Mutational analysis of a nanobody against an Ignavibacteria glutaredoxin family protein

A binder at this site had to satisfy several carboxylates while also covering the aliphatic and aromatic side chains among them. The target, a glutaredoxin family protein from Ignavibacteria bacterium, presented an acidic helix and loop beside strands bearing isoleucine and tyrosine, with a few basic residues nearby.

Target sequence: MIRLILYSKPKCHLCDVMKEELMKFKSNYEIDVSEISIENDEELSGKYGEKIPVLMYDGRMIFKYRLDKVKFERFCKSLQDK

Starting nanobody (VHH): DVQLVESGGGLVQPGGSLRLSCAASESSFSKSIMAWYRQGPGEQRELVAVITSRGNAHYADSVKGRFTISRDNAKNMVYLLMSNLRPEDTAVYYCNREGERPWGQGTQVTVSS

Backbone model:
């Protein structure tokens, strides 16, 4: 299971696009995405507000703004080979 | 560099409770967004909870309603109160500044039925 955190906010087009793209990869990879909204949180908005959507893995940012599908598939494959 | 020491892990029965502690050695801790993570057997490390410097808490979906993150900035401590524990909560638990590395040794939580 690949466990990801998505920092997002409501009414965010790029966030919706990234969520839709992640859903497509779930057909080939076991992926769980927990969404954390930065709306109404000044400190998270200060840290991530200019970067959203932010995709986190293992406590670090792996993508921001949009999902690079080629890089993301390579990332998913690297986690399966263990 | 900040040293973070996790403690309070142990063996607990399903439905039980446990409080984890995270001690920081540096006073800048009170200005940091802090997080708890966990890594189960054969699993990837995952975020459990985040707490801002002002005490606003956020949780992964798998632990909402069961776990509570809190902090004591005067003591440079972060806590994770885990309630209604399940076998799937078995993991090594780590604390860190949110989004940062490296990882400490962690504290083992084992929920055995």
């Amino acid at each position: 299971m690949i466990r990801l955190i998505l920092y997002s906010k409501p009414k965010c087009h790029l966030c919706d696009v990234m969520k839709e793209e992640l859903m497509k990869f779930k057909s080939n990879y076991e992926i769980d995405v927990s969404e954390i909204s930065i709306e109404n949180d000044e400190e998270l908005s200060g840290k991530y507000g200019e970067k959203i959507p932010v995709l986190m893995y293992d406590g670090r940012m792996i993508f921001k703004y949009r999902l690079d599908k080629v890089k993301f598939e390579r990332f998913c494959k690297s986690l399966q080979d263990k | 560099d900040v040293q973070l020491v996790e403690s309070g892990g142990g063996l607990v029965q399903p439905g039980g409770s446990l409080r984890l502690s995270c001690a920081a050695s540096e006073s800048s801790f009170s200005k940091s967004i802090m997080a708890w993570y966990r890594q189960g057997p054969g699993e990837q490390r995952e975020l459990v909870a985040v707490i801002t410097s002002r005490g606003n808490a956020h949780y992964a979906d798998s632990v909402k309603g069961r776990f509570t993150i809190s902090r004591d900035n005067a003591k440079n401590m972060v806590y994770l109160l885990m309630s209604n524990l399940r076998p799937e909560d078995t993991a090594v638990y780590y604390c860190n500044r949110e989004g940062e590395r490296p990882w400490g040794q962690g504290t083992q939580v084992t929920v055995s039925s």

Residues were numbered sequentially along each chain, not by an antibody scheme. In the starting model, CDR1 and CDR2 faced target D41, E43 and L44, CDR3 reached target Y7, K47, Y48 and D58, and the framework touched the strands and an adjoining loop. All structures and binding changes were computed predictions, not measurements. Each round made one mutation in the parent, the best design up to that point.

Round 1. The first mutation considered was G99L in CDR3, which was predicted to worsen binding. The glycine had grazed target K47, M56 and G59, and with leucine the nanobody could not be placed reliably. There may have been too little room for a side chain. The starting design remained the parent.

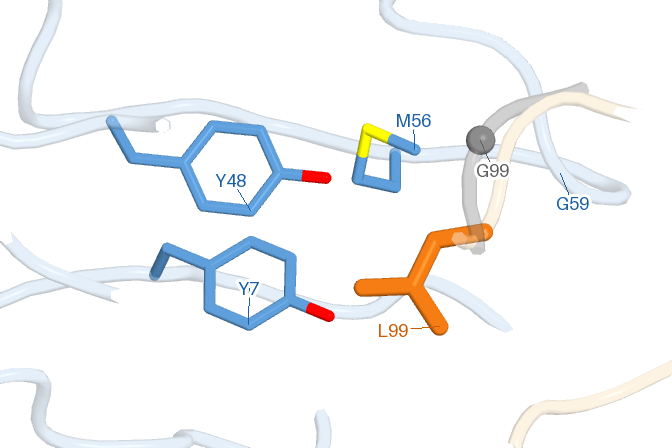
G99L near target Y7, Y48, M56 and G59, with the old side chain gray, the new one orange and target residues blue. Throughout, dashed lines are the polar contacts of just the one model drawn; some don't hold up in repeat predictions, and the text doesn't count them.

Round 2. In the calculations, Y59L in CDR2 appeared to compromise binding and was discarded. The tyrosine had only brushed target I36, and leucine made no consistent contact. So small a change at the interface did not explain the loss.

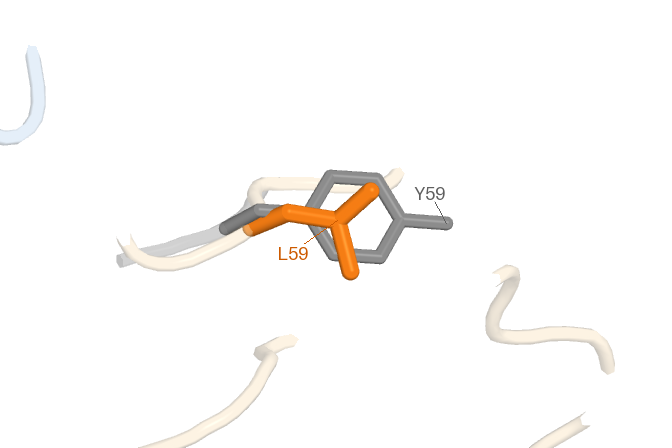
Y59L, with no target residue close enough to be drawn.

Round 3. With S53R in CDR2, the nanobody was predicted to bind more tightly. Serine had hydrogen-bonded to target E43 through both backbone and side chain. Arginine kept the backbone bond, lay against the glutamate and formed a salt bridge with it. Either its size or its charge could have contributed. This variant became the parent.

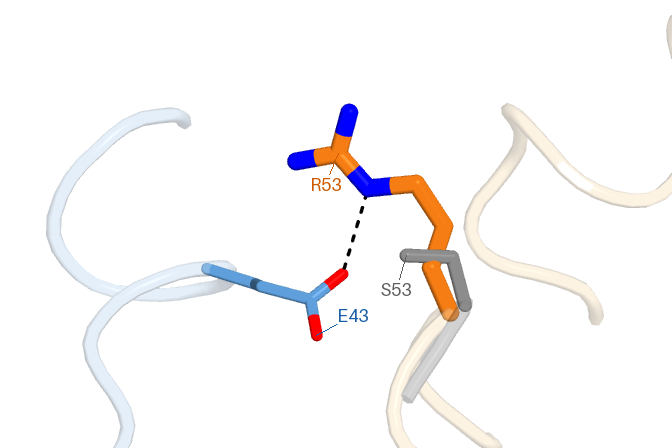
S53R beside target E43.

Round 4. Next came H58D in CDR2, which was predicted to worsen binding greatly. Histidine had rested against target I36, D41 and L44 and hydrogen-bonded to D41, whereas aspartate gave no dependable complex. The mutation probably sacrificed ring packing while bringing a carboxylate close to another, and it was dropped.

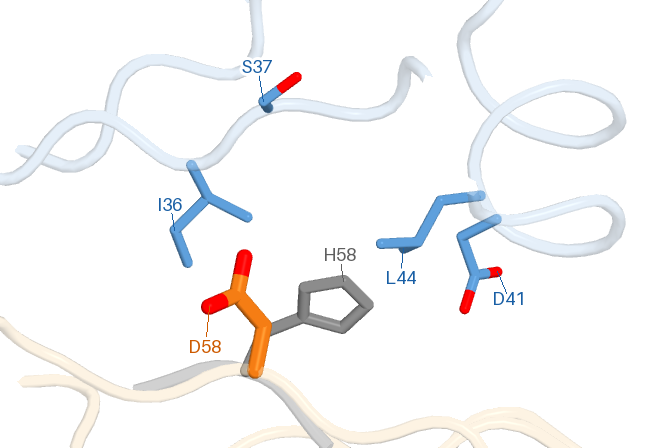
H58D among target I36, S37, D41 and L44.

Round 5. As modelled, H58Y appeared to boost binding. Tyrosine preserved the packing against target I36, D41 and L44 and the hydrogen bond to D41, and its larger ring may have covered this patch better. Elsewhere, binder N56 gained a hydrogen bond to target D41, binder R45 settled against target D58, and the backbones of binder E100 and target G59 formed a hydrogen bond. The parent now carried S53R and H58Y.

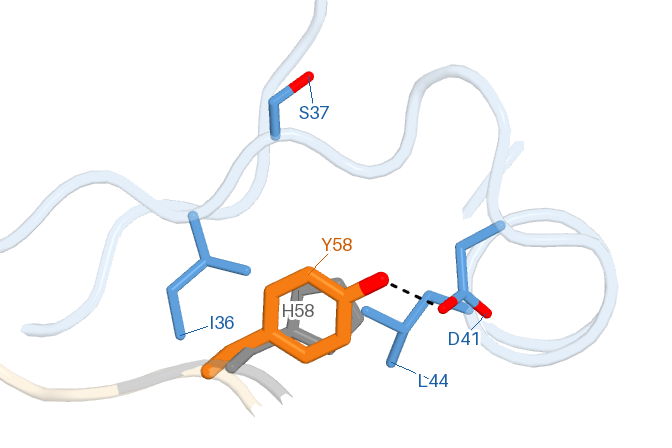
H58Y among target I36, S37, D41 and L44.

Round 6. With T52R in CDR2, predicted binding was far looser, and the parent was kept. Threonine had touched and hydrogen-bonded to target E43, but the arginine variant had no well-defined placement. Although positive charge suited the acidic surroundings in principle, the long side chain probably did not fit.

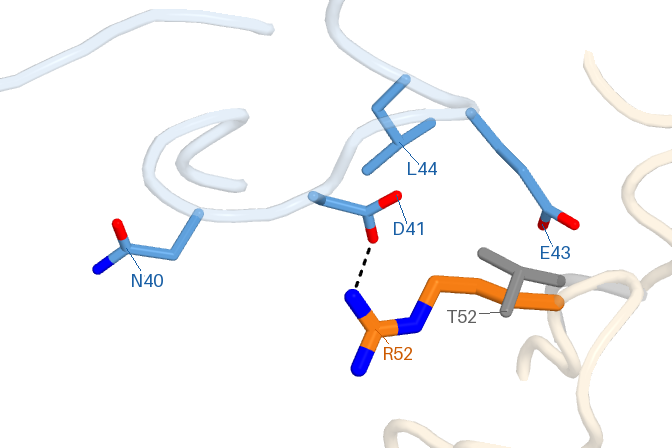
T52R near target N40, D41, E43 and L44.

Round 7. This round considered N56R in CDR2, which worsened predicted binding and was not retained. Asparagine's hydrogen bond to target D41 gave way to one from arginine to the backbone of target N40. Binder W103 came against target G59, but the R45 packing and E100 backbone bond acquired by the binder in round 5 disappeared. The new contacts apparently did not repay these losses.

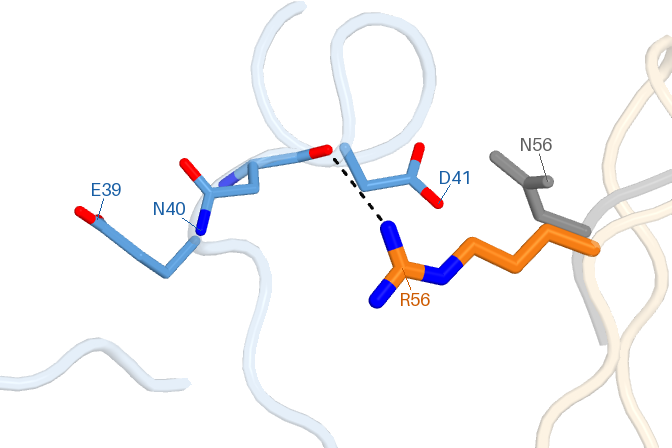
N56R near target E39, N40 and D41.

Round 8. In the calculations, I33R in CDR1 appeared to compromise binding severely and was rejected. Isoleucine had leaned on target E43, and arginine yielded no credible arrangement of the two proteins. The position seemed to need nonpolar packing against the helix more than a complementary charge.

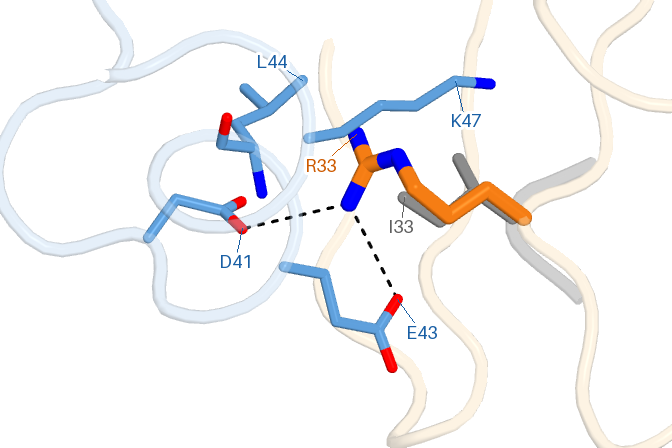
I33R near target D41, E43, L44 and K47.

Round 9. Carrying T52H, the nanobody was expected to bind far more loosely than the parent, which stayed in place. Threonine's close, hydrogen-bonded fit against target E43 gave way to an uncertain complex. Together with T52R, this suggested that the position had little space for larger residues.

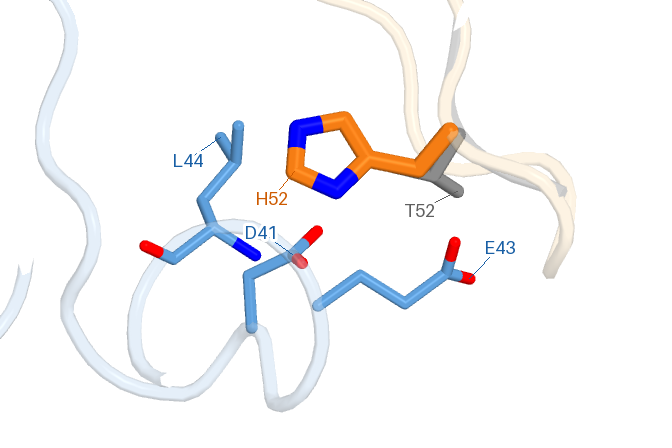
T52H, with the variant laid onto the parent's pose, near target D41, E43 and L44.

Round 10. The next mutation was R53Y, which left predicted binding about the same. Tyrosine kept the backbone hydrogen bond to target E43 but lost arginine's salt bridge and packing. Binder I33 gained contact with target L44, and binder R101 bonded to the backbone of target D58, while the binder's R45 packing and E100 backbone bond were lost. The salt bridge therefore seemed dispensable, at least with another large residue present. The parent retained R53.

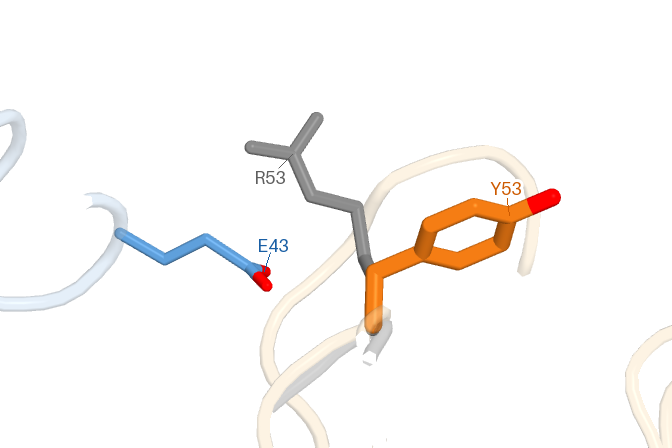
R53Y beside target E43.

Round 11. As modelled, Y58G appeared to weaken binding sharply and was set aside. Glycine removed the ring that had covered target I36 and L44, along with the side chain that bonded to target D41, and no trustworthy pose emerged. This pointed to the ring as an anchor for CDR2.

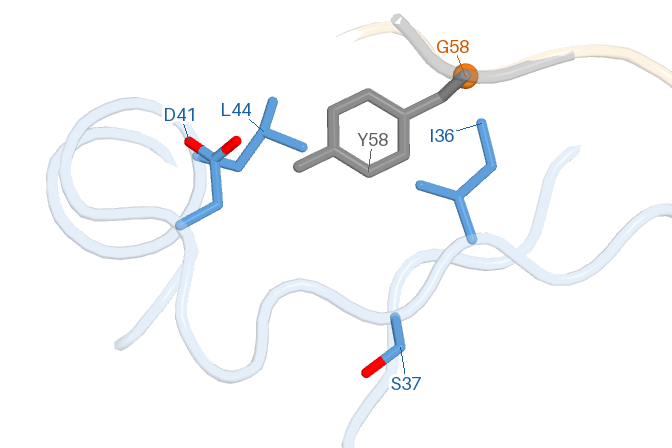
Y58G, with the variant laid onto the parent's pose, near target I36, S37, D41 and L44.

Round 12. With Y58K, computed binding was far looser, so tyrosine stayed. Lysine might have paired with target D41, yet the nanobody could not be positioned with confidence. A flexible, charged chain was presumably a poor substitute for a flat ring over target I36 and L44.

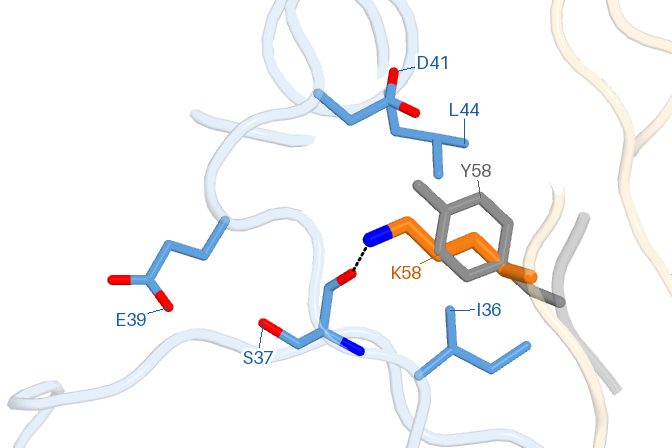
Y58K among target I36, S37, E39, D41 and L44.

Round 13. This round considered I33E, which was predicted to worsen binding greatly and was discarded. Isoleucine had been in contact with target E43, whereas glutamate left the complex unresolved. Loss of nonpolar packing was the likely cause, perhaps compounded by repulsion between the two glutamates.

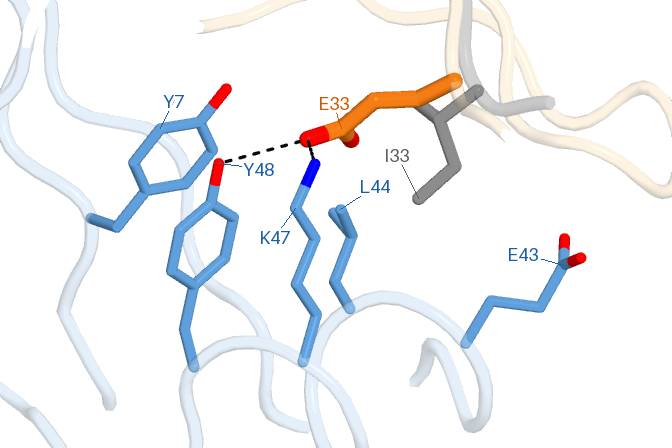
I33E near target Y7, E43, L44, K47 and Y48.

Round 14. In the calculations, G99Q appeared to compromise binding severely. Glycine had lightly touched target K47, Y48, M56, G59 and R60. Glutamine made a backbone-to-backbone hydrogen bond with target G59 and lay against target M61, while binder T52 and W103 gained contact with target L44 and D58, respectively. However, binder E98 lost its backbone hydrogen bond to target K47, and the binder's R45 packing and E100 backbone bond also went. Accommodating a side chain seemingly displaced CDR3, and glycine was kept.

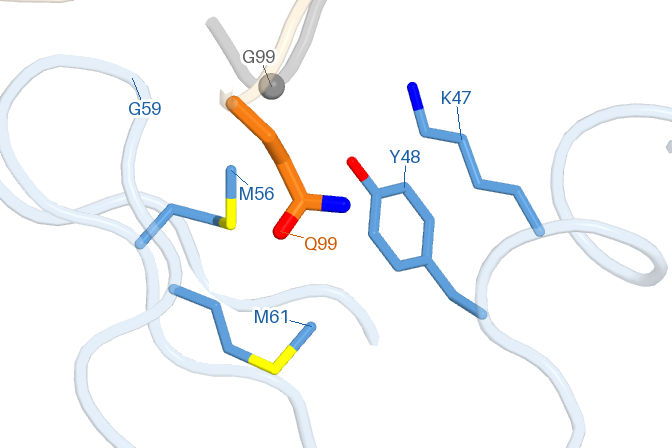
G99Q near target K47, Y48, M56, G59 and M61.

Round 15. With R101H in CDR3, the nanobody was predicted to bind more loosely. Arginine had formed a salt bridge with target D58 despite lying against the like-charged target R60. Histidine still touched that arginine and now hydrogen-bonded to it, but the salt bridge vanished, as did the binder's R45 packing and E100 backbone bond. Relieving the repulsion apparently counted for less than these losses, and the parent was unchanged.

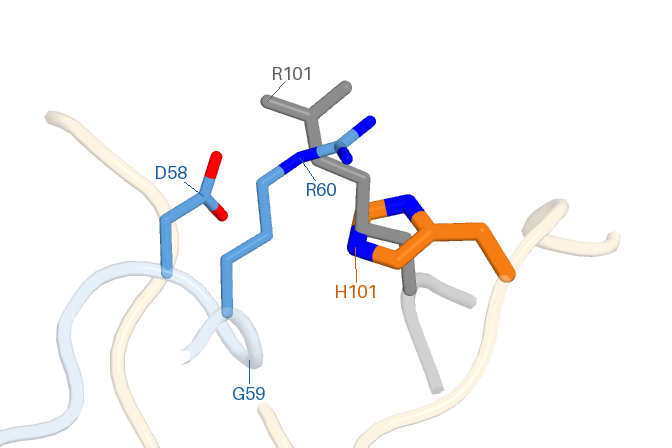
R101H, with the old binder laid onto the new pose, near target D58, G59 and R60.

Round 16. Next came I33V, which greatly worsened predicted binding and was dropped. Valine lost isoleucine's contact with target E43 and only skimmed target K47, and binder R53 also stopped packing against target E43. Since valine is just one carbon smaller, reach seemed to matter as well as nonpolar character.

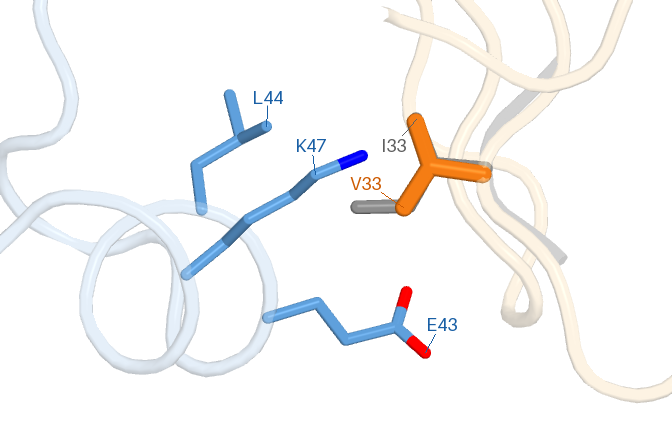
I33V near target E43, L44 and K47.

Round 17. As modelled, I33N appeared to weaken binding sharply and was not adopted. Where isoleucine had rested on target E43, asparagine produced no reliable complex. Its polar amide probably could not reproduce the packing of the branched hydrocarbon.

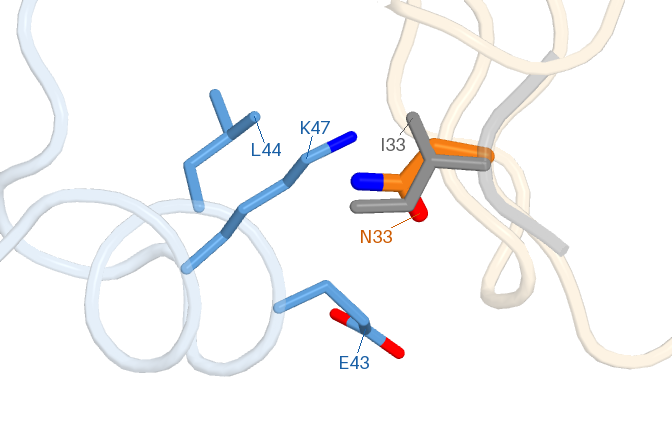
I33N near target E43, L44 and K47.

The best design was that of round 5, carrying S53R and H58Y. It was predicted to bind far better than the starting nanobody, with moderate confidence in the modelled interface.

Final sequence: DVQLVESGGGLVQPGGSLRLSCAASESSFSKSIMAWYRQGPGEQRELVAVITRRGNAYYADSVKGRFTISRDNAKNMVYLLMSNLRPEDTAVYYCNREGERPWGQGTQVTVSS

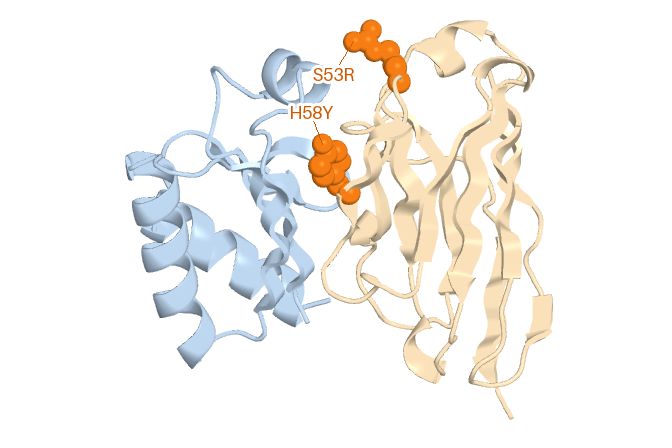
The final complex, with the target pale blue, the binder pale orange and the side chains that differ from the start as orange spheres.

Overall, the predictions favored a close fit around target D41, E43 and L44. On the binder, this meant a hydrogen-bonding aromatic ring at position 58, with tyrosine the best tried, isoleucine at 33, compact threonine at 52 and asparagine at 56. Position 53 accepted arginine or tyrosine about equally. In CDR3, they favored glycine at 99 and an arginine at 101 paired with target D58. Binder E98 and framework residues 37 and 44 to 47 also carried the modelled interface, but were not varied. The predictions disfavored removing the ring at 58, shortening or adding polarity to 33, and enlarging 52 or 99. Despite the site's acidity, introducing arginine or lysine helped only at 53, and lowered predicted binding at 33, 52, 56 and 58.